Side-chain swaps in a nanobody against a DUF4377 protein

The target was a DUF4377 domain-containing protein from Flavobacteriaceae.

Target sequence: MALALIVILTFSNCSGDDSFEFSPDPTCGRNINFIVEVIPEGAGIVNRSEYVNSFGLNGLMPFQVIEYFAIPADGYQFIKWDLAPIADREENPISLIPCDINPVYTTVRIKAIFELREE

Starting nanobody, numbered sequentially along the chain: EVQLQASGGGFVQPGGSLRLSCAASGYTISTRSMGWFRQAPGKEREFVSAILANRSGTTYYADSVKGRFTISRDNSKNTVYLQMNSLRAEDTATYYCAPVVKTLSGGFLPKGDYWGQGTQVTVSS

Modelled complex:
Amino acid sequence: MALALIVILTFSNCSGDDSFEFSPDPTCGRNINFIVEVIPEGAGIVNRSEYVNSFGLNGLMPFQVIEYFAIPADGYQFIKWDLAPIADREENPISLIPCDINPVYTTVRIKAIFELREE
Amino acid sequence: EVQLQASGGGFVQPGGSLRLSCAASGYTISTRSMGWFRQAPGKEREFVSAILANRSGTTYYADSVKGRFTISRDNSKNTVYLQMNSLRAEDTATYYCAPVVKTLSGGFLPKGDYWGQGTQVTVSS
């Protein structure tokens, strides 16, 4: 069962005596160092943003999303994100979810691949 | 103040067709991966289809709708469509559109907390 397809946690309301605002950790305890490279050097920049979704598919399930947006330098075009050993991704921007990443990884390397634009 | 509005639902007989539209105000759909989700009464909301914000416009479908539904994008109208053919009673649900986050395992989650009211599709004889 893939976490992203169907992992919907149903949160119980807290009782009156033990009421806290329920706010499960949107990072799932992850402290991941994301290292972004631009390939070739000088071919573009990568902007990072992040936010927390409050809801999953079927109820309250906070999760952090980290978003990278590749912006080509003049004369270049964006081709793909190299996330090896994970499959390459071509959507731009790309969204990553720390809770979705194998907990053994503390550093994730992300290569934004650009090429010269064809005439 | 982003608003996403699904429309185009209605009543159809089994085997019929409908086309749903997803339009946005204050939000450019053409630069986002977008998806359709549905919820039948008494059931959990489920993924239906997605179209990625990549150059080829890669599409994904839930197994239950493959071959019958087609997601598409019209960037000139800032709109995403879901063409639903060969409709079955089991397709009866409220349908919602949203931007999506594709997970590393290949699934889809809604991006942001905006679902809108959705559009009702009812398939009955």

Nothing here was measured; the structures and outcomes all came from computational prediction.

1. Given R55K, V101K and K111R, the variant was expected to bind far more weakly than the starting design, which remained the template. Originally, the binder's CDR2 Arg55 grazed target Gln77, Phe78 and Ile79. In CDR3, Val101 rested against target Ser95 and Ile97, while Lys111 lay against target Tyr51 and formed a salt bridge with Glu67. The variant had no reliable placement. A charge in place of valine may have suited that partly nonpolar spot poorly, but no swap was isolated.

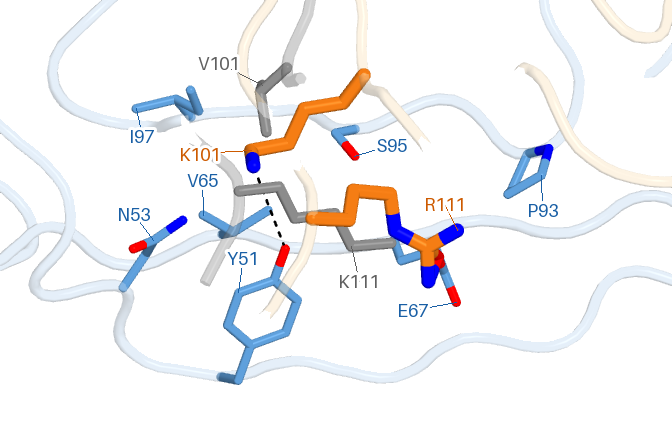
V101K and K111R, with old side chains gray, new ones orange and target residues blue, including Tyr51, Glu67, Ser95 and Ile97. These views use one predicted model apiece and draw its polar contacts as dashes; only those that persist from model to model count as bonds in the text.

2. The summary for G107W was a large predicted setback against the template. Gly107 in the binder's CDR3 had no consistent target contact, yet with tryptophan the complex could not be modelled with confidence. The loop may have needed glycine's flexibility or small size.

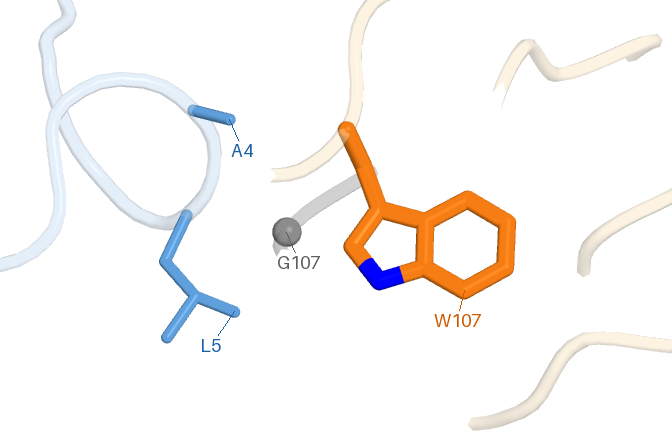
G107W superimposed on the template's pose, with target Ala4 and Leu5.

3. Here is what K111Y did to the template: it lowered predicted affinity. The new CDR3 tyrosine kept the contact with target Tyr51 and added Asn53, but the salt bridge to Glu67 disappeared. Extra packing apparently could not replace the charge pair.

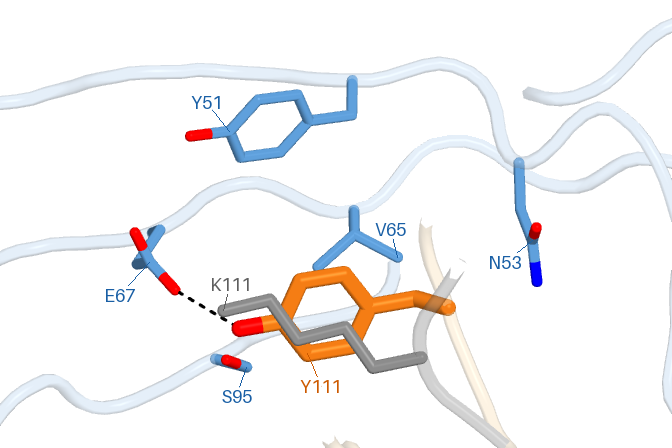
K111Y with target Tyr51, Asn53 and Glu67.

4. A53W came out of the prediction as probably a much worse binder than the template. Both alanine and tryptophan at this CDR2 position made a backbone-to-backbone hydrogen bond with target Asn92, so the contacts did not explain the drop.

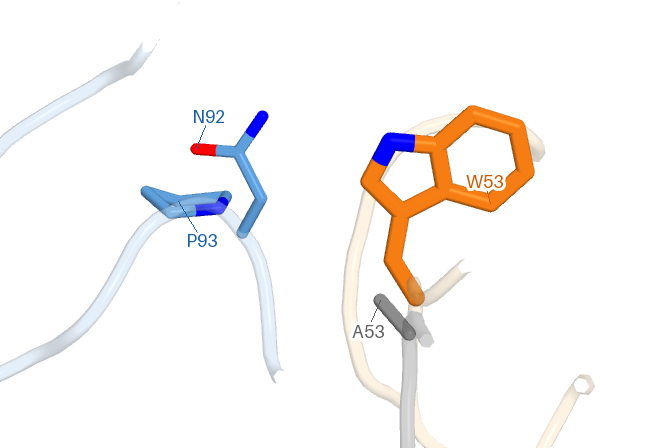
A53W with target Asn92 and Pro93.

5. The variant with L104N, S105W and L109M was predicted to bind less tightly than the template. In CDR3, Leu104 had nestled against target Ile86, Asp100 and Ile101; asparagine kept the packing and backbone hydrogen bond with Asp100 but lost both isoleucines. Binder Trp105 reached target Asp100, where serine had made no lasting contact, and binder Met109 added target Gly56 and Met61 to the existing Phe63 contact. The lost hydrophobic packing may have outweighed these additions, though the effects could not be separated.

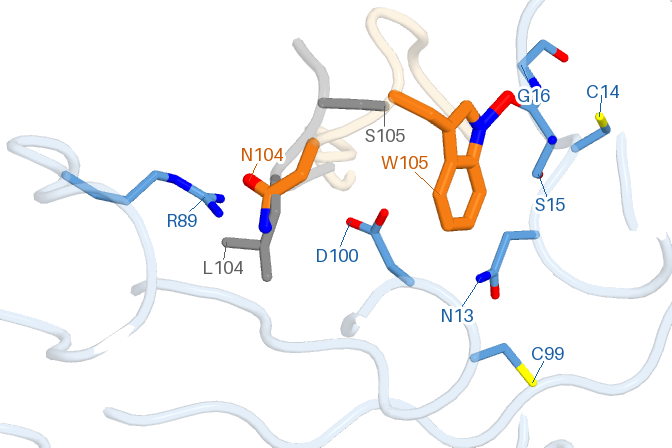
L104N and S105W with target Arg89, Cys99 and Asp100.

6. Given F108N, the nanobody was expected to fall far short of the template. Phe108 in CDR3 had no stable partner on the target, but its replacement left the binding mode unresolved. The ring perhaps supported the loop's own shape, a job a small polar amide would do poorly.

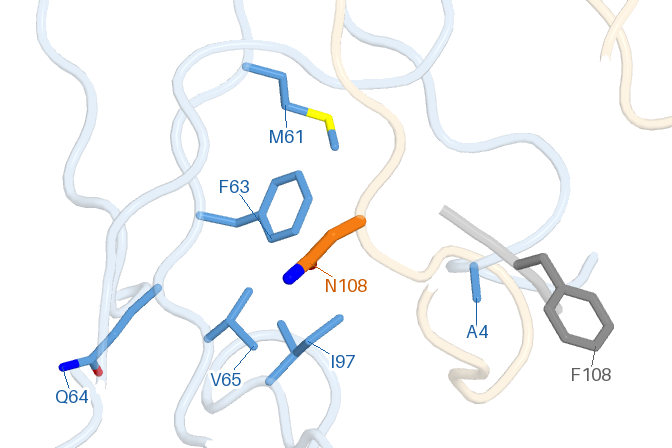
F108N superimposed on the template's pose, with target Met61, Phe63, Val65 and Ile97.

7. In summary, P110A, G112L and D113L together were a large modelled setback relative to the template. In CDR3, Pro110 and Gly112 had both made backbone hydrogen bonds to target Asn53, with the proline also lying against Gly56 and Leu57. Binder Asp113 had only brushed target Ser54 and Phe55. No dependable complex emerged afterwards. Proline and glycine strongly influence backbone shape, so removing both may have distorted this segment.

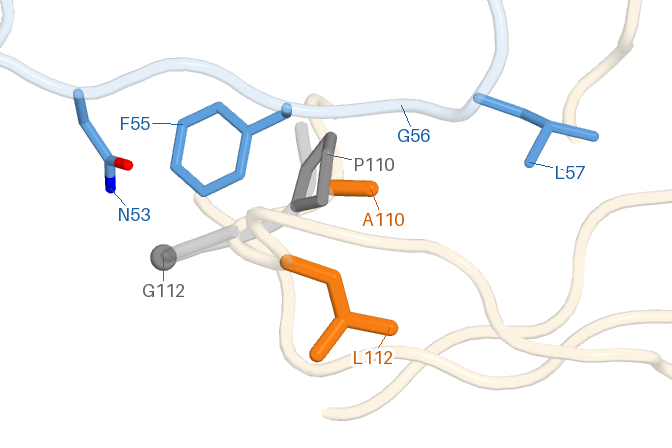
P110A and G112L with target Asn53, Phe55, Gly56 and Leu57.

8. What P110N did to the template was reduce its computed affinity. Asparagine preserved this CDR3 position's backbone hydrogen bond to target Asn53 but gave up the packing against Gly56 and Leu57. The salt bridge between the binder's CDR1 Arg32 and target Glu67 also went. Proline's rigid, nonpolar ring likely helped seat the nanobody against that target loop.

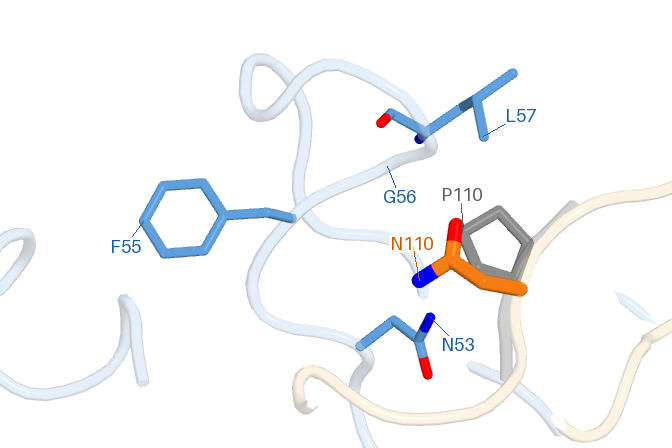
P110N with target Asn53, Gly56 and Leu57.

9. The prediction marked N54T as probably a better binder than the template. Asn54 in CDR2 had touched target Glu90, and threonine touched both Glu90 and Glu91. Elsewhere, binder Arg55 gained a hydrogen bond to target Gln77, and binder Thr103 met target Phe20. The compact, branched side chain may have fitted this acidic loop more snugly while staying polar. This variant became the template.

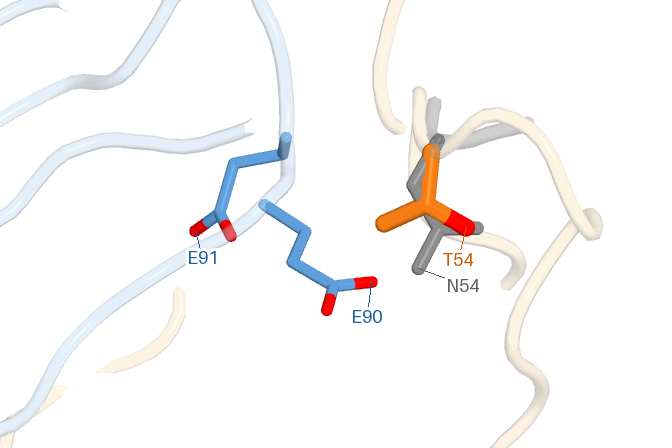
N54T with target Glu90 and Glu91.

10. The F108S variant was predicted to bind much less tightly than the new template. Again the CDR3 phenylalanine had no persistent target contact, and again the nanobody could not be placed reliably without it. The similar results with serine and asparagine strengthened the case for a structural role for the ring.

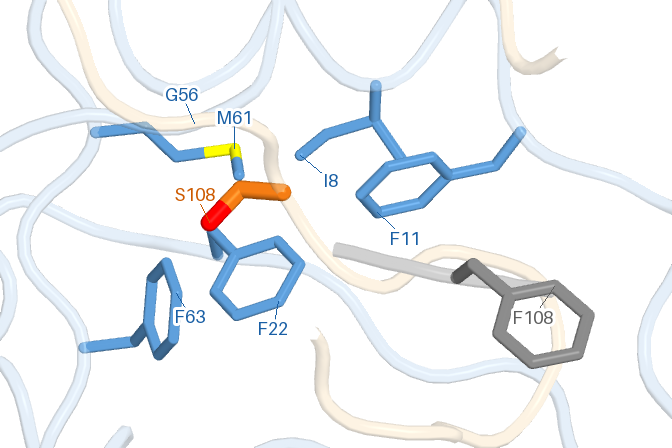
F108S superimposed on the template's pose, with target Phe11, Phe22, Met61 and Phe63.

11. Given K102Y, the variant was expected to surpass the template in binding. The CDR3 tyrosine kept lysine's backbone hydrogen bond to target Arg89 and also packed against that residue. Binder Thr103 and Ser105 gained backbone hydrogen bonds to target Arg89 and Asp100, respectively, while Thr103 left target Phe20 and binder Leu104 left target Ile86. An aromatic ring was plausibly a better neighbor for arginine than another positive charge. K102Y joined N54T in the template.

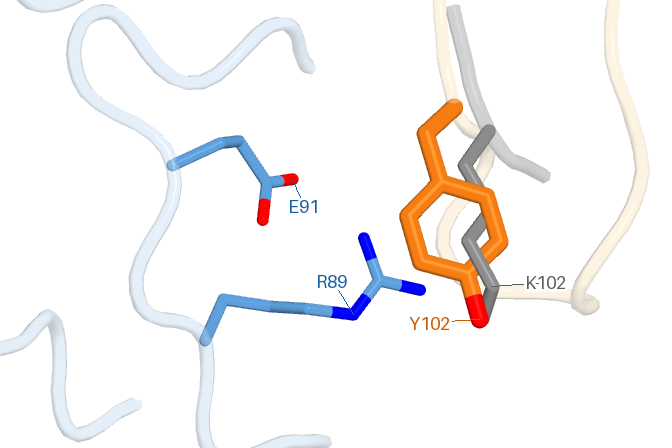
K102Y with target Arg89 and Glu91.

12. The verdict on G112E was a predicted setback from the template. Glutamate at this CDR3 position leaned on target Tyr51, and binder Leu104 regained target Ile86, but glycine's backbone hydrogen bond to target Asn53 was lost. That bond may have required a backbone geometry that glycine adopts most easily.

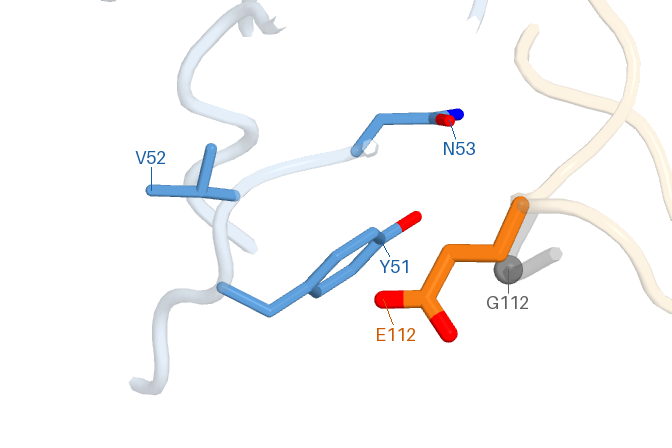
G112E with target Tyr51, Val52 and Asn53.

13. Here is what A53H did: it lowered modelled affinity relative to the template. The CDR2 histidine contacted target Glu91 and Asn92 and hydrogen-bonded to the backbone of Pro93, but alanine's backbone pairing with Asn92 vanished. Binder Arg32 also lost its salt bridge to target Glu67, and binder Leu104 lost target Ile101. Making room for the ring in this template seemed to cost contacts elsewhere.

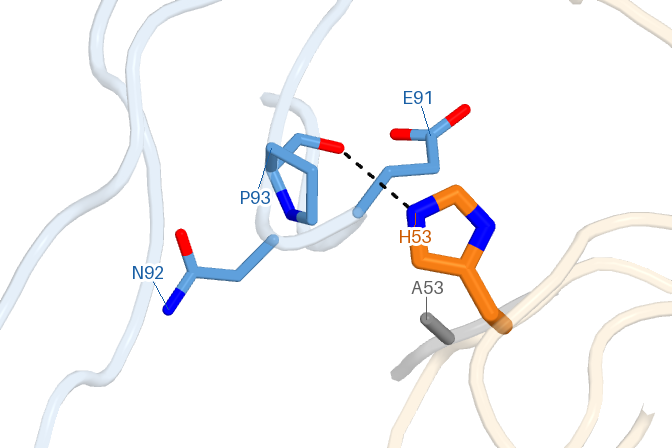
A53H with target Glu91, Asn92 and Pro93.

14. The combination of S33N, A53H and L109F was computed to be probably a better binder than the template. In CDR1, Ser33 had only skimmed target Glu91, whereas asparagine hydrogen-bonded to the backbone of Pro93. This time binder His53 kept the backbone pairing with target Asn92, adding packing and a further hydrogen bond to its backbone. In CDR3, Phe109 covered target Leu57 as well as Phe63, a hydrophobic patch suited to a ring. The nanobody shifted, bringing its Leu52 and Tyr102 against target Glu91 and its Arg55 against target Ile79. Tyr102 lost its backbone bond to target Arg89, and binder Leu104 left target Ile101. Since A53H alone had hurt, the gain apparently needed at least one of the other swaps, perhaps to make room for histidine. All three entered the template.

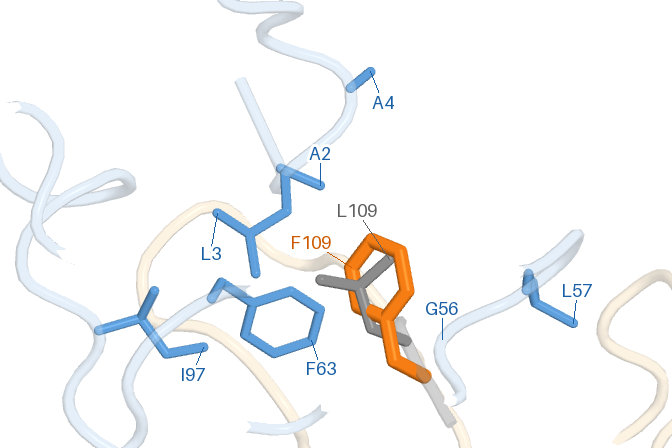
L109F with target Gly56, Leu57, Phe63 and Ile97.

15. The variant with L52F, L104F and K111L was predicted to bind far less tightly than that template. The binder's CDR2 Leu52 had rested on target Glu91. In CDR3, Leu104 had lain against target Arg89 and Leu96 with a backbone hydrogen bond to Asp100, and binder Lys111 had still engaged target Tyr51 and Glu67. The variant gave no trustworthy arrangement. Leucine cannot form the salt bridge, making K111L a suspect after trial 3, but either phenylalanine might also have crowded the interface.

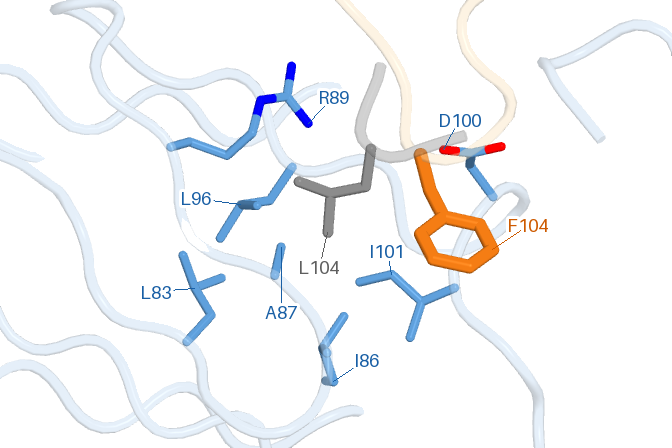
L104F superimposed on the template's pose, with target Ile86, Arg89, Leu96 and Asp100.

16. Given L104P, the variant was expected to fall short of the template. Proline at this CDR3 position touched target Leu96, Ile97 and Asp100, but lost leucine's packing against Arg89, and its backbone hydrogen bond went to Arg89 instead of Asp100. Its constrained ring and missing amide hydrogen may have reshaped the loop unfavorably.

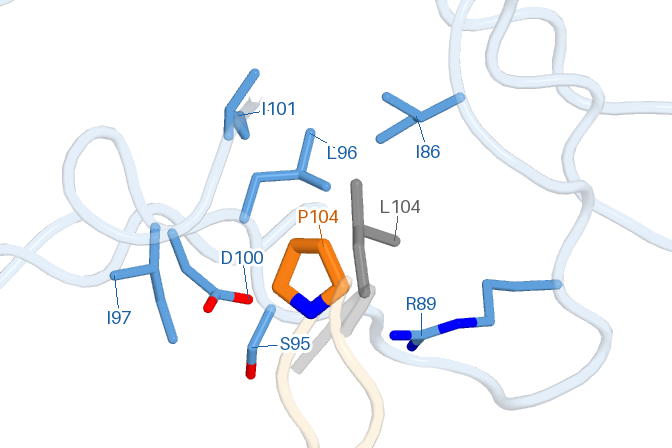
L104P with target Arg89, Leu96, Ile97 and Asp100.

The best design was the template from trial 14, carrying S33N, A53H, N54T, K102Y and L109F. It had a confidently modelled interface and was predicted to bind far better than the start.

Final sequence: EVQLQASGGGFVQPGGSLRLSCAASGYTISTRNMGWFRQAPGKEREFVSAILHTRSGTTYYADSVKGRFTISRDNSKNTVYLQMNSLRAEDTATYYCAPVVYTLSGGFFPKGDYWGQGTQVTVSS

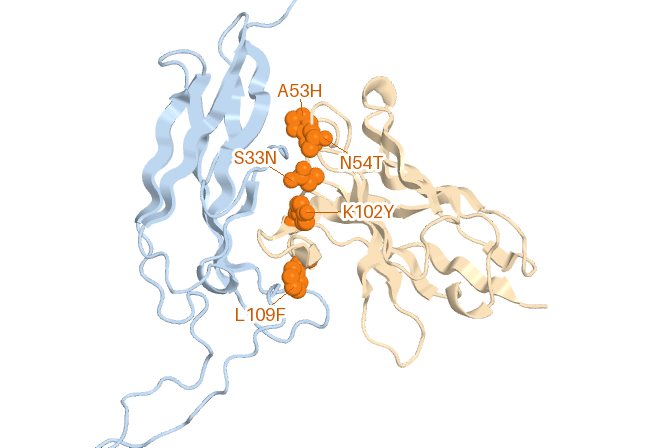
The whole final complex, with the target pale blue, the binder pale orange and side chains that differ from the start as orange spheres.

For this target, the predictions favored an interface carried largely by CDR3. They preferred tyrosine at binder position 102 beside target Arg89, leucine at 104 near target Leu96 and Asp100, and positive charges at 32 and 111 to pair with target Glu67. Binder Pro110 and Gly112 were best retained for their backbone bonds to target Asn53, and a compact threonine at 54 suited target Glu90 and Glu91. Polar Asn33 and His53 on the binder, bonding to the target backbone at Pro93 and Asn92, were favored as a set with aromatic Phe109 against target Leu57 and Phe63.

The predictions argued against removing the binder's charge at 111, putting proline at 104, or introducing a ring at 53 by itself. They also strongly disfavored tryptophan in place of binder Gly107 and small polar residues in place of Phe108, even though neither position held a steady contact with the target.